Target, a bacterial FMN-binding protein: MATPTSDYRDGDYAATGWYGGLPSSIDVELTLDDGVVSEVTVTPNATDPTSLDLQRRFAAAVPGVVVGRPIDGLEVGKLAGSSGTPQGFNDALEQIRREAAGLPATSANTAG

Starting antibody Fv: VH: EVQLLESGGGLVQPGGSLRLSCAASGFTLGNYDMNWVRQAPGKGLEWVSSIYSGGGSTYYADSVKGRFTISRDNSKNTLYLQMNSLRAEDTAVYYCAGELTDTGKPVWGQGTTVTVSS VL: DIQMTQSPSSLSASVGDRVTITCRSSQRVDVFVNWYQQKPGKAPKLLIFVASRLHSGVPSRFRGSGSETDFTLTISGLQPEDSATYYCQQDYSESLTFGGGTKVEIK

This is the structural model for those sequences.
Amino acid sequence: MATPTSDYRDGDYAATGWYGGLPSSIDVELTLDDGVVSEVTVTPNATDPTSLDLQRRFAAAVPGVVVGRPIDGLEVGKLAGSSGTPQGFNDALEQIRREAAGLPATSANTAG
Amino acid sequence: EVQLLESGGGLVQPGGSLRLSCAASGFTLGNYDMNWVRQAPGKGLEWVSSIYSGGGSTYYADSVKGRFTISRDNSKNTLYLQMNSLRAEDTAVYYCAGELTDTGKPVWGQGTTVTVSS
Amino acid sequence: DIQMTQSPSSLSASVGDRVTITCRSSQRVDVFVNWYQQKPGKAPKLLIFVASRLHSGVPSRFRGSGSETDFTLTISGLQPEDSATYYCQQDYSESLTFGGGTKVEIK
């Protein structure tokens, strides 16, 4: 095992997370402090009215479930009635984990 | 035009097994939250199982946990329900249903009938 | 699982009447309740989602309202083609539970 197992660099991170067949995206900004999420902001990007409403509701709810938790292994399931927006959020988290660990930033999406 | 077509229903004895298929056309199944919903003769709708888009998390009604398995094969654009240890109370029309994730845009099949009797 | 209690179980009304169907959840579901219409021998058809938003192609005489635990489907100016069974469904949790249904008959 040549990769670091737990060292995430402190600081502010941003990533765009993608999901669904439209597709849809959200922008995620978060702050890491000793591998723990200390702050998170989600900015809705959807143009479909239903998707946008769900993204806004997700953005309001997600700090309450992720702030204070380690980013390592963090995933969010269905939240505020949305099953899709959490997928975009988790996509952004993976990008941020990779960047914070010093790995190349890559999208997990290889084919649609 | 988006469509779902269920197949695989039939007559089966108690304790038997049956696999339902739901073929999707006009859309990519993997982008949908997919569900099986059943309706016993003369009764209401009962949610059976879901498989979510993306990571494919699965959920089951208590009445079928441990006996039924939902799955999908994105290369075949097909949803499945494997039903084991069937009981008389599993007799129903089984609908395949889906929603393009987070859009409120539903699609329903016309159902396939499962009859469990001796 | 979240239980959805729907009432009445059946009703009979005349063309032109205003009809109200209620649905109560056992837990808070915010606004995440759908309403379906089902005619005999047919698959259910979505009418209302997110408690109050009308699905495309659904006549404006159908209206949904409510939040938290108490939800209502109203049909204003009942038409002959509205004879059907109506179901609420919560879409808040991973379990997508339905109400018991309300059969609407035209006198």
């Amino acid at each position: 095992m040549a990769t670091p197992t737990s060292d995430y660099r402190d600081g502010d991170y941003a990533a765009t997370g993608w999901y669904g067949g439209l597709p849809s995206s959200i922008d995620v900004e978060l702050t890491l402090d000793d591998g723990v999420v200390s702050e998170v902001t989600v900015t809705p990007n959807a143009t479909d009215p239903t998707s946008l409403d769900l993204q806004r509701r997700f953005a309001a709810a997600v700090p309450g479930v992720v702030v204070g938790r380690p980013i390592d292994g963090l995933e969010v399931g269905k939240l505020a009635g949305s099953s899709g927006t959490p997928q975009g959020f988790n996509d952004a988290l993976e990008q941020i984990r990779r960047e914070a660990a010093g790995l190349p930033a890559t999208s997990a999406n290889t084919a649609g | 035009e988006v469509q779902l077509l269920e197949s695989g229903g039939g007559l089966v004895q108690p304790g038997g097994s049956l696999r339902l298929s739901c073929a999707a056309s006009g859309f990519t199944l993997g982008n949908y939250d997919m569900n099986w919903v059943r309706q016993a003769p003369g009764k209401g709708l009962e949610w059976v199982s879901s498989i979510y888009s993306g990571g494919g998390s699965t959920y089951y009604a208590d009445s079928v946990k441990g006996r039924f398995t939902i799955s999908r094969d994105n290369s075949k654009n097909t949803l499945y329900l494997q039903m084991n240890s069937l009981r008389a109370e599993d007799t129903a029309v089984y609908y395949c249903a889906g929603e393009l994730t987070d859009t409120g845009k539903p699609v329903w099949g016309q159902g396939t009938t499962v009859t469990v009797s001796s | 699982d979240i239980q959805m209690t729907q009432s009445p179980s059946s009703l009979s009304a005349s063309v032109g009447d205003r009809v109200t169907i209620t649905c109560r959840s056992s837990q808070r579901v915010d606004v995440f309740v759908n309403w379906y219409q089902q005619k005999p021998g047919k698959a259910p058809k979505l009418l209302i989602f997110v408690a109050s938003r009308l699905h495309s192609g659904v006549p404006s005489r159908f209206r949904g309202s409510g939040s938290e635990t108490d939800f209502t489907l109203t049909i204003s100016g009942l038409q002959p083609e509205d004879s059907a069974t109506y179901y609420c469904q919560q879409d808040y949790s991973e379990s997508l539970t339905f109400g018991g249904g309300t059969k609407v008959e035209i006198k």

The site combines a glycine-rich stretch (Y19 to S24), a largely helical segment (D48 to R57), and a loop running from K78 into the helix bearing Q87. Antibody residues carry H: or L:, target residues have no prefix, and numbering is sequential along each chain.

All structures and changes in binding here are computed, not measured. Each trial starts from the parent, the best design so far.

## Trial 1

H:G54N/L:R53Y changes a glycine that grazes Q87 and an arginine that hydrogen-bonds to T50 and salt-bridges D53. The pair outperforms the start in silico and becomes the parent. H:N54 rests on Q87, L:Y53 lies against D53 and hydrogen-bonds to it, and H:D102 shifts toward the G21 and L22 backbone. Added packing may explain the gain, though neither mutation is isolated.

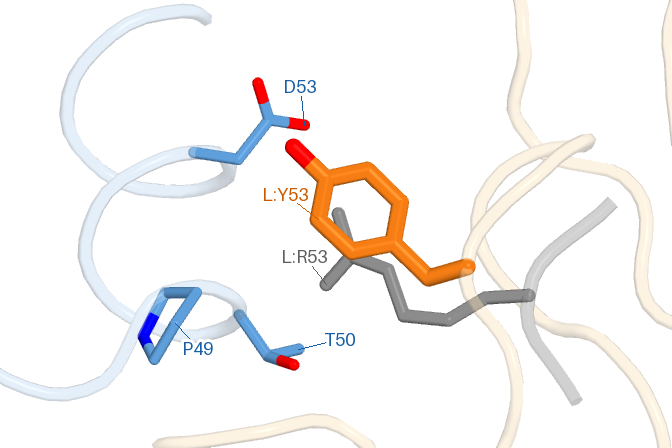
L:R53Y beside P49, T50 and D53, with the old side chain gray, the new one orange and target residues blue. The close-ups each come from a single predicted structure, whose polar contacts are dashed; the description keeps to bonds found in a majority of the models.

## Trial 2

H:N31F/H:Y52F/H:L100D/L:Y53R alters contacts with G20 and G21, K78 and S83, L22, and D53, respectively. The set is predicted to be neutral, so the parent stays. Both phenylalanines preserve packing, but hydrogen bonds to K78 and D53 go, and H:D100 leaves L22. Gains and losses may cancel.

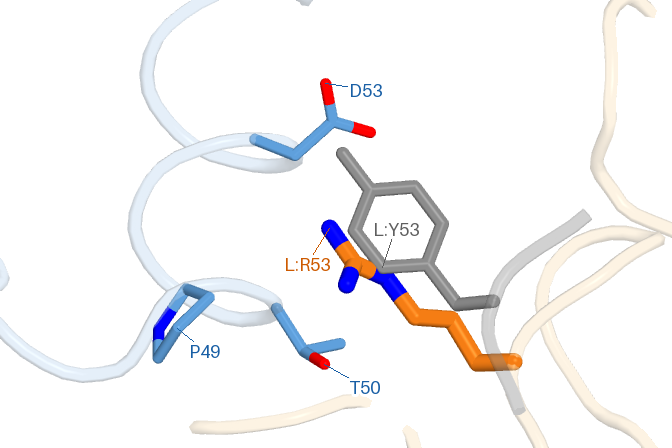
L:Y53R near P49, T50 and D53.

## Trial 3

In H:Y52F/H:L100N/L:E94V, the old tyrosine hydrogen-bonds to K78, the leucine touches L22, and the glutamate skims K78. By the model, this variant is more likely to bind, and it is kept. H:N100 has no lasting contact, but H:F52 and L:V94 both lean on K78, suggesting that nonpolar neighbors suit the lysine's hydrocarbon stem.

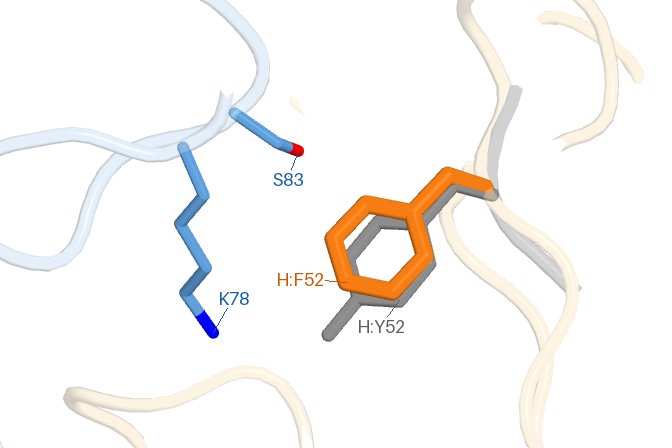
H:Y52F with K78 and S83.

## Trial 4

H:N31Y/L:A51G/L:S95R replaces an asparagine lying on G20 and G21, plus two residues without stable target contacts. The combination is predicted to be beneficial and carries forward. Of the three, only H:Y31 touches the target. Glycines leave their backbone exposed, plausibly a good seat for a ring, although the other mutations could act indirectly.

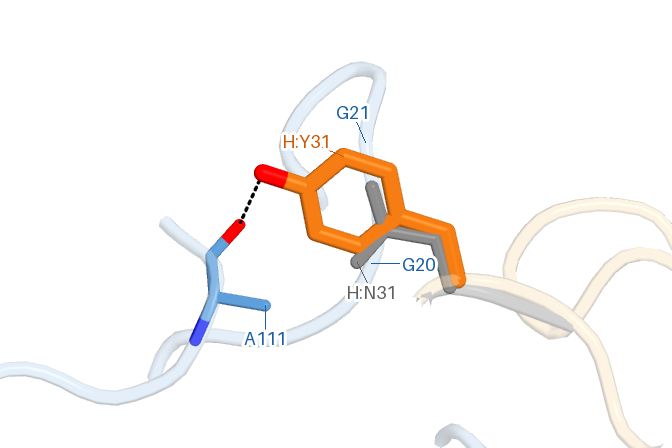
H:N31Y with G20 and G21.

## Trial 5

H:Y31D/H:S53G/H:D102N/L:Y92L changes that ring, a serine bonded to Q87, a CDR-H3 aspartate, and a tyrosine on A80. The aspartate hydrogen-bonds to S24, S51 and the backbone of G21 and L22. The variant underperforms badly in silico. H:N102 keeps those partners, but the other positions release G20, Q87 and A80, so the cost may be shared.

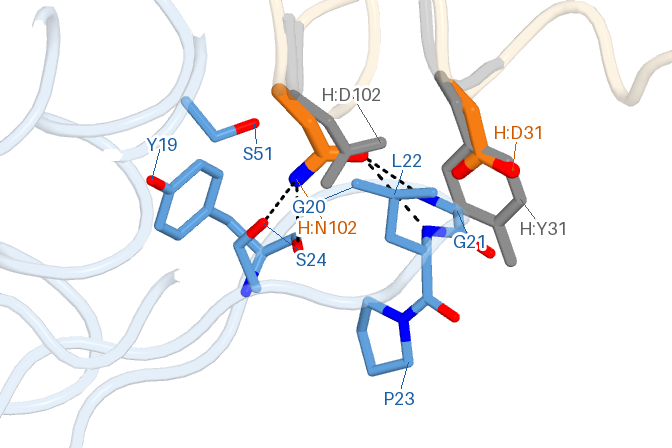
H:D102N and H:Y31D with Y19 to S24 and S51.

## Trial 6

H:D102N/H:T103S pairs the same aspartate mutation with one at a threonine whose backbone bonds to T50. The prediction is strongly deleterious. H:S103 loses that bond, while H:N102 trades the L22 backbone for that of Y19. Asparagine is nearly aspartate's shape, so the missing charge, well suited to backbone NH groups, may matter, as may the lost threonine.

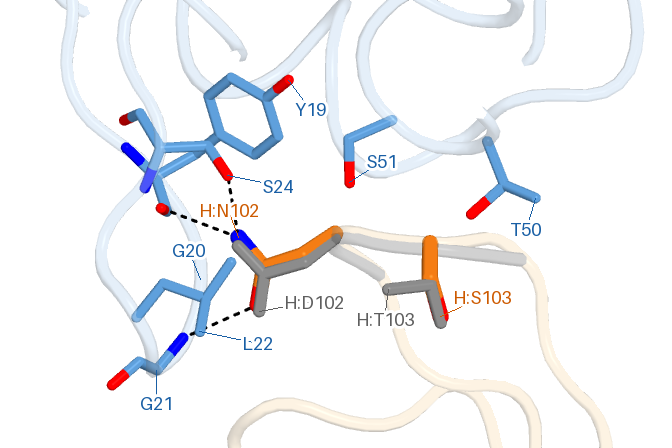
H:D102N and H:T103S with Y19 to L22, S24, T50 and S51.

## Trial 7

H:Y31R/H:D33T/H:S53R replaces the ring on the glycines and the hydrogen-bond partners of S83 and Q87. Binding becomes far less likely, by the model. Both bonds survive, but H:R31 hardly reaches the glycines and H:D102 loses its bond to L22. The bulky, charged arginines may unsettle the heavy chain's fit.

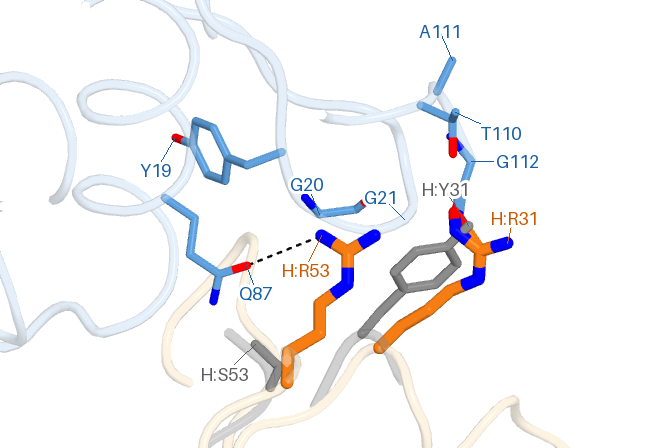
H:Y31R and H:S53R with G20, G21 and Q87.

## Trial 8

H:D102H/L:F49Y/L:D91P/L:L96I changes the CDR-H3 aspartate, a framework ring on T50, an aspartate salt-bridged to K78, and a leucine brushing K78. It underperforms the parent by a wide margin in silico. H:H102 bonds to S24, D48 and S51 but leaves the G21 and L22 backbone, and L:P91 retains only its backbone bond to K78. Losing either carboxylate could be costly.

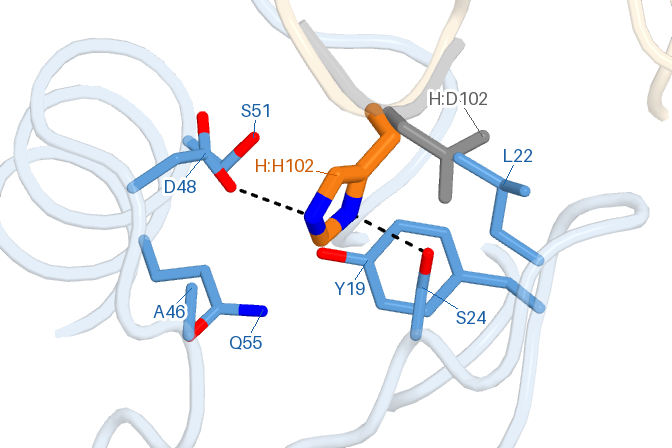
H:D102H among L22, S24, D48 and S51.

## Trial 9

H:S53T/L:D30R/L:F32L alters the serine at Q87, an aspartate paired with R57, and a ring spanning L54, R57, A80 and G81. Together they are predicted to be deleterious. H:T53 still bonds to Q87, L:L32 keeps only A80 and G81, and L:R30 disengages. Repulsion between the new arginine and R57 is a plausible cause.

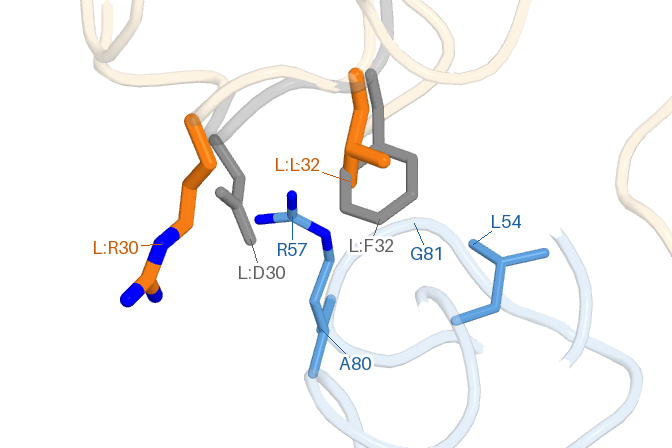
L:F32L and L:D30R with L54, R57, A80 and G81.

## Trial 10

H:D102S/L:Y53L/L:V94G swaps the aspartate at the glycine-rich loop, the tyrosine on P49, T50 and D53, and the valine on K78. The model makes this design much less likely to bind. It cannot be placed reliably on the target, so there are no new contacts to interpret.

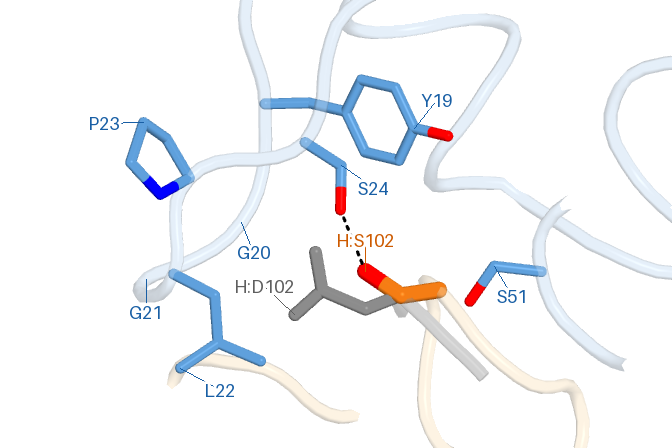
H:D102S with Y19 to S24 and S51.

## Trial 11

H:Y31N/L:Y53K removes the tyrosines facing the glycine pair and the P49 to D53 surface. In silico, the double mutant underperforms. H:N31 still touches both glycines, but L:K53 holds only T50, and L:F49 slips off that residue. Broad rings probably cover these surfaces better.

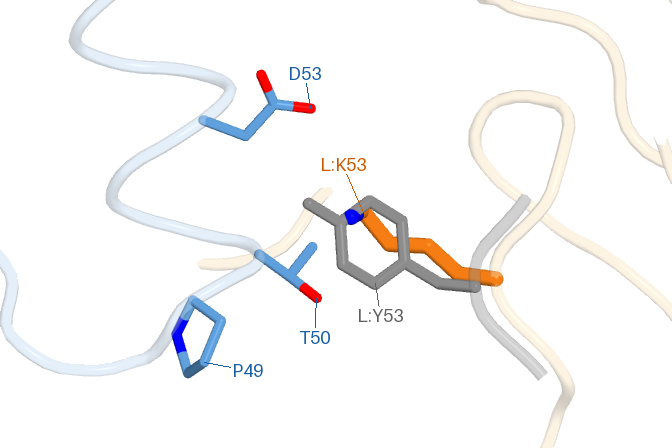
L:Y53K beside P49, T50 and D53.

## Trial 12

H:D102G/L:F32Y/L:Y92L/L:S93R changes the CDR-H3 aspartate, two rings touching A80, and a serine whose backbone bonds to K78. The predicted effect is severely deleterious. No dependable binding geometry emerges, so suspicion of the missing aspartate rests on earlier trials.

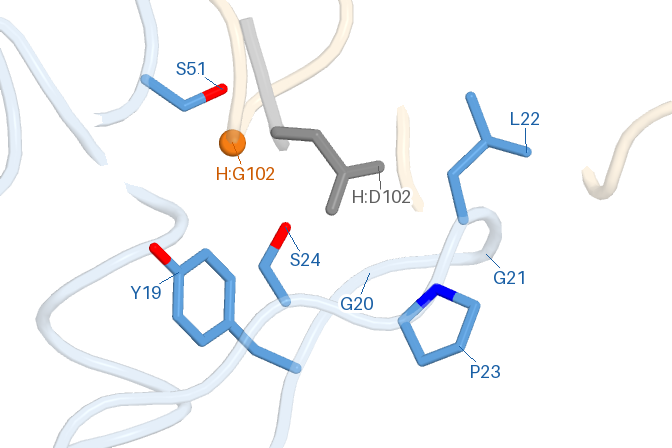
H:D102G with Y19 to S24 and S51.

## Trial 13

H:Y31S/H:N54L/H:D102S replaces both residues on the glycine-rich loop and the asparagine on Q87. This variant greatly underperforms in silico. H:L54 touches G77 as well as Q87, but H:S31 only skims the glycines and H:S102 keeps just S24 and S51. The serines seem too short to hold the loop backbone.

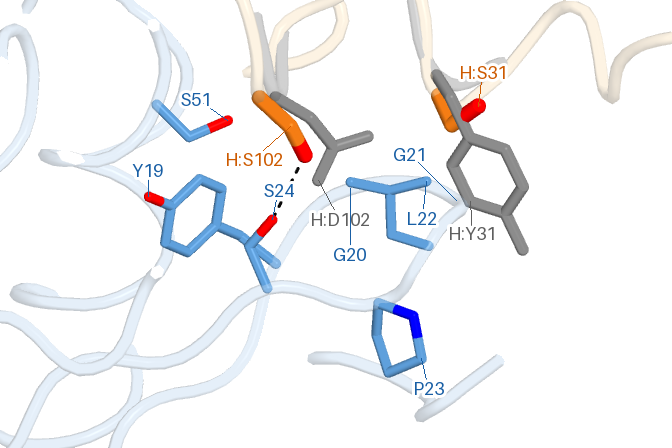
H:D102S and H:Y31S with Y19 to S24 and S51.

## Trial 14

H:Y31L/H:D33E/L:V31I/L:F32Y alters contacts with the glycines, S83, R57, and the patch around L54 and A80. By the model, binding is much less likely. H:L31 loses G21, yet H:E33 gains a salt bridge to K78 and L:Y32 a hydrogen bond to the A80 backbone. The contacts do not explain so large a drop.

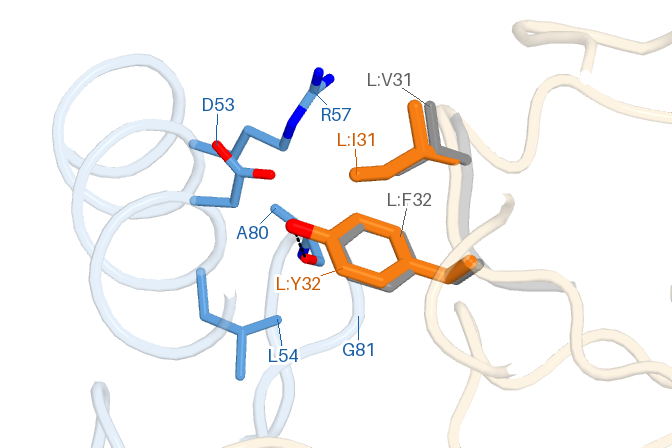
L:F32Y and L:V31I with L54, R57, A80 and G81.

## Trial 15

H:N54T/L:D30S/L:Y92R/L:L96D changes residues touching Q87, R57, A80 and, faintly, K78. The set is predicted to be highly deleterious. L:D96 forms a salt bridge to K78 while L:D91 loses its own, and L:S30 and L:R92 scarcely reach the target. Exchanging bridges apparently cannot pay for the losses at R57 and A80.

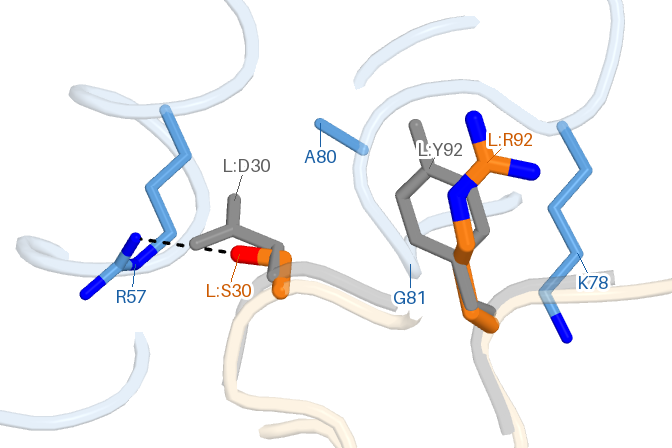
L:Y92R and L:D30S with R57, K78, A80 and G81.

## Trial 16

H:S53G/L:V31S shrinks the serine bonded to Q87 and the valine against R57. The result is less likely to bind, by the model. H:G53 lets go of Q87, and L:S31 hydrogen-bonds to R57. That new bond seemingly fails to offset the lost bond and packing.

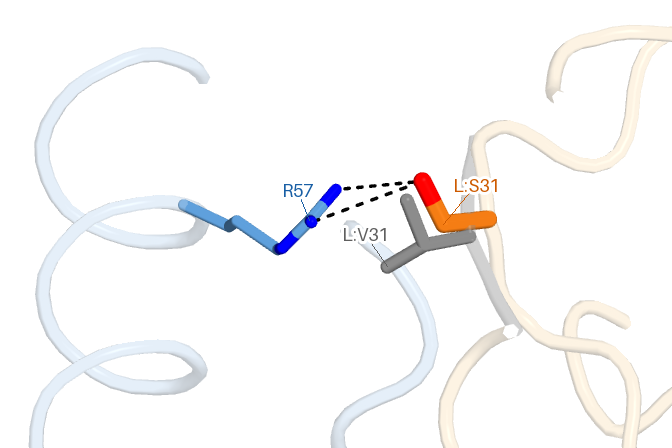
L:V31S next to R57.

## Trial 17

H:D33Q/L:F49N replaces the aspartate bonded to S83 and the ring on T50. It underperforms sharply in silico. Both contacts fade, L:Y53 loses its T50 packing and D53 bond, and the L:D91 bridge to K78 breaks. One or both original residues may help seat the wider interface.

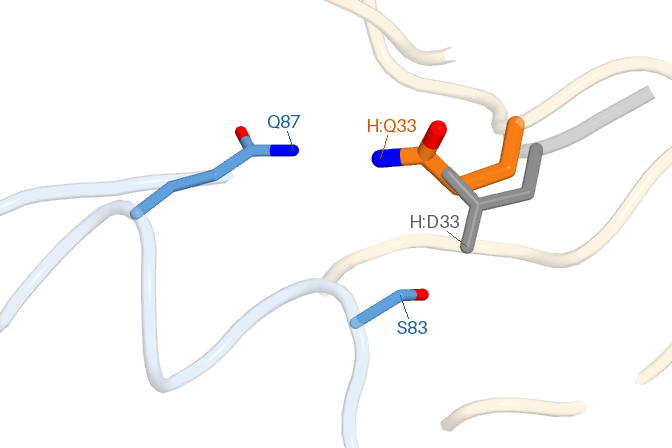
H:D33Q with S83 and Q87.

## Trial 18

H:Y32F/H:E99T/H:K105R/L:F32G changes three heavy-chain residues, of which only H:E99 even grazes the target, at G81, and the light-chain ring spanning L54, R57, A80 and G81. The variant outperforms the parent in silico and replaces it. None of the new residues makes a persistent contact, and L:D30 loses its salt bridge to R57, so the contacts leave the gain unexplained.

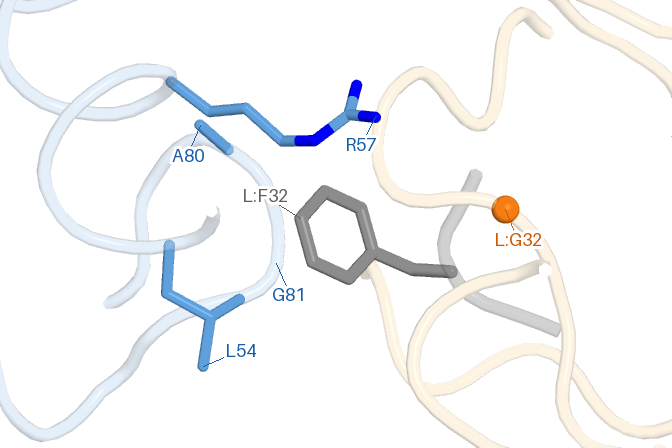
L:F32G with L54, R57, A80 and G81.

## The resulting design

The best design comes from trial 18 and includes the mutations of trials 1, 3 and 4. It far outperforms the start in silico, with a confidently modelled interface.

Final sequence: VH: EVQLLESGGGLVQPGGSLRLSCAASGFTLGYFDMNWVRQAPGKGLEWVSSIFSNGGSTYYADSVKGRFTISRDNSKNTLYLQMNSLRAEDTAVYYCAGTNTDTGRPVWGQGTTVTVSS VL: DIQMTQSPSSLSASVGDRVTITCRSSQRVDVGVNWYQQKPGKAPKLLIFVGSYLHSGVPSRFRGSGSETDFTLTISGLQPEDSATYYCQQDYSVRLTFGGGTKVEIK

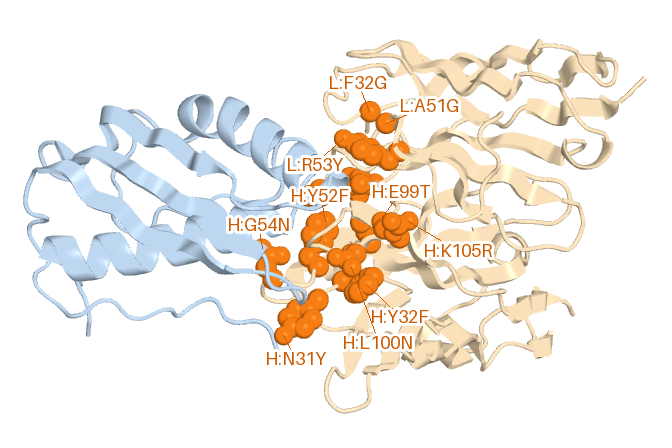
The final complex, with the target pale blue, the antibody pale orange, and side chains that differ from the start as orange spheres.

## What this target wants

At the glycine-rich loop, the predictions favor an aspartate, H:D102, bonded to S24, S51 and the G21 and L22 backbone. Every variant replacing it fares far worse, though each also carries other mutations. Alongside it they favor a ring, H:Y31, over G20 and G21.

On the helix, the favored residues are aromatic L:F49 and L:Y53 around T50, with nonpolar L:V31 against R57. K78 is best served in the model by an acid, L:D91, and nonpolar flanks, H:F52 and L:V94, with L:Y92 on nearby A80. Short polar side chains complete the interface: H:D33 at S83, and H:S53 and H:N54 at Q87.

The predictions disfavor combinations that strip these contacts or put a positive charge at L:30, opposite R57. The ring at L:32 and the salt bridge to R57 are dispensable in the final background, and new salt bridges to K78 do not rescue designs that lose contacts elsewhere.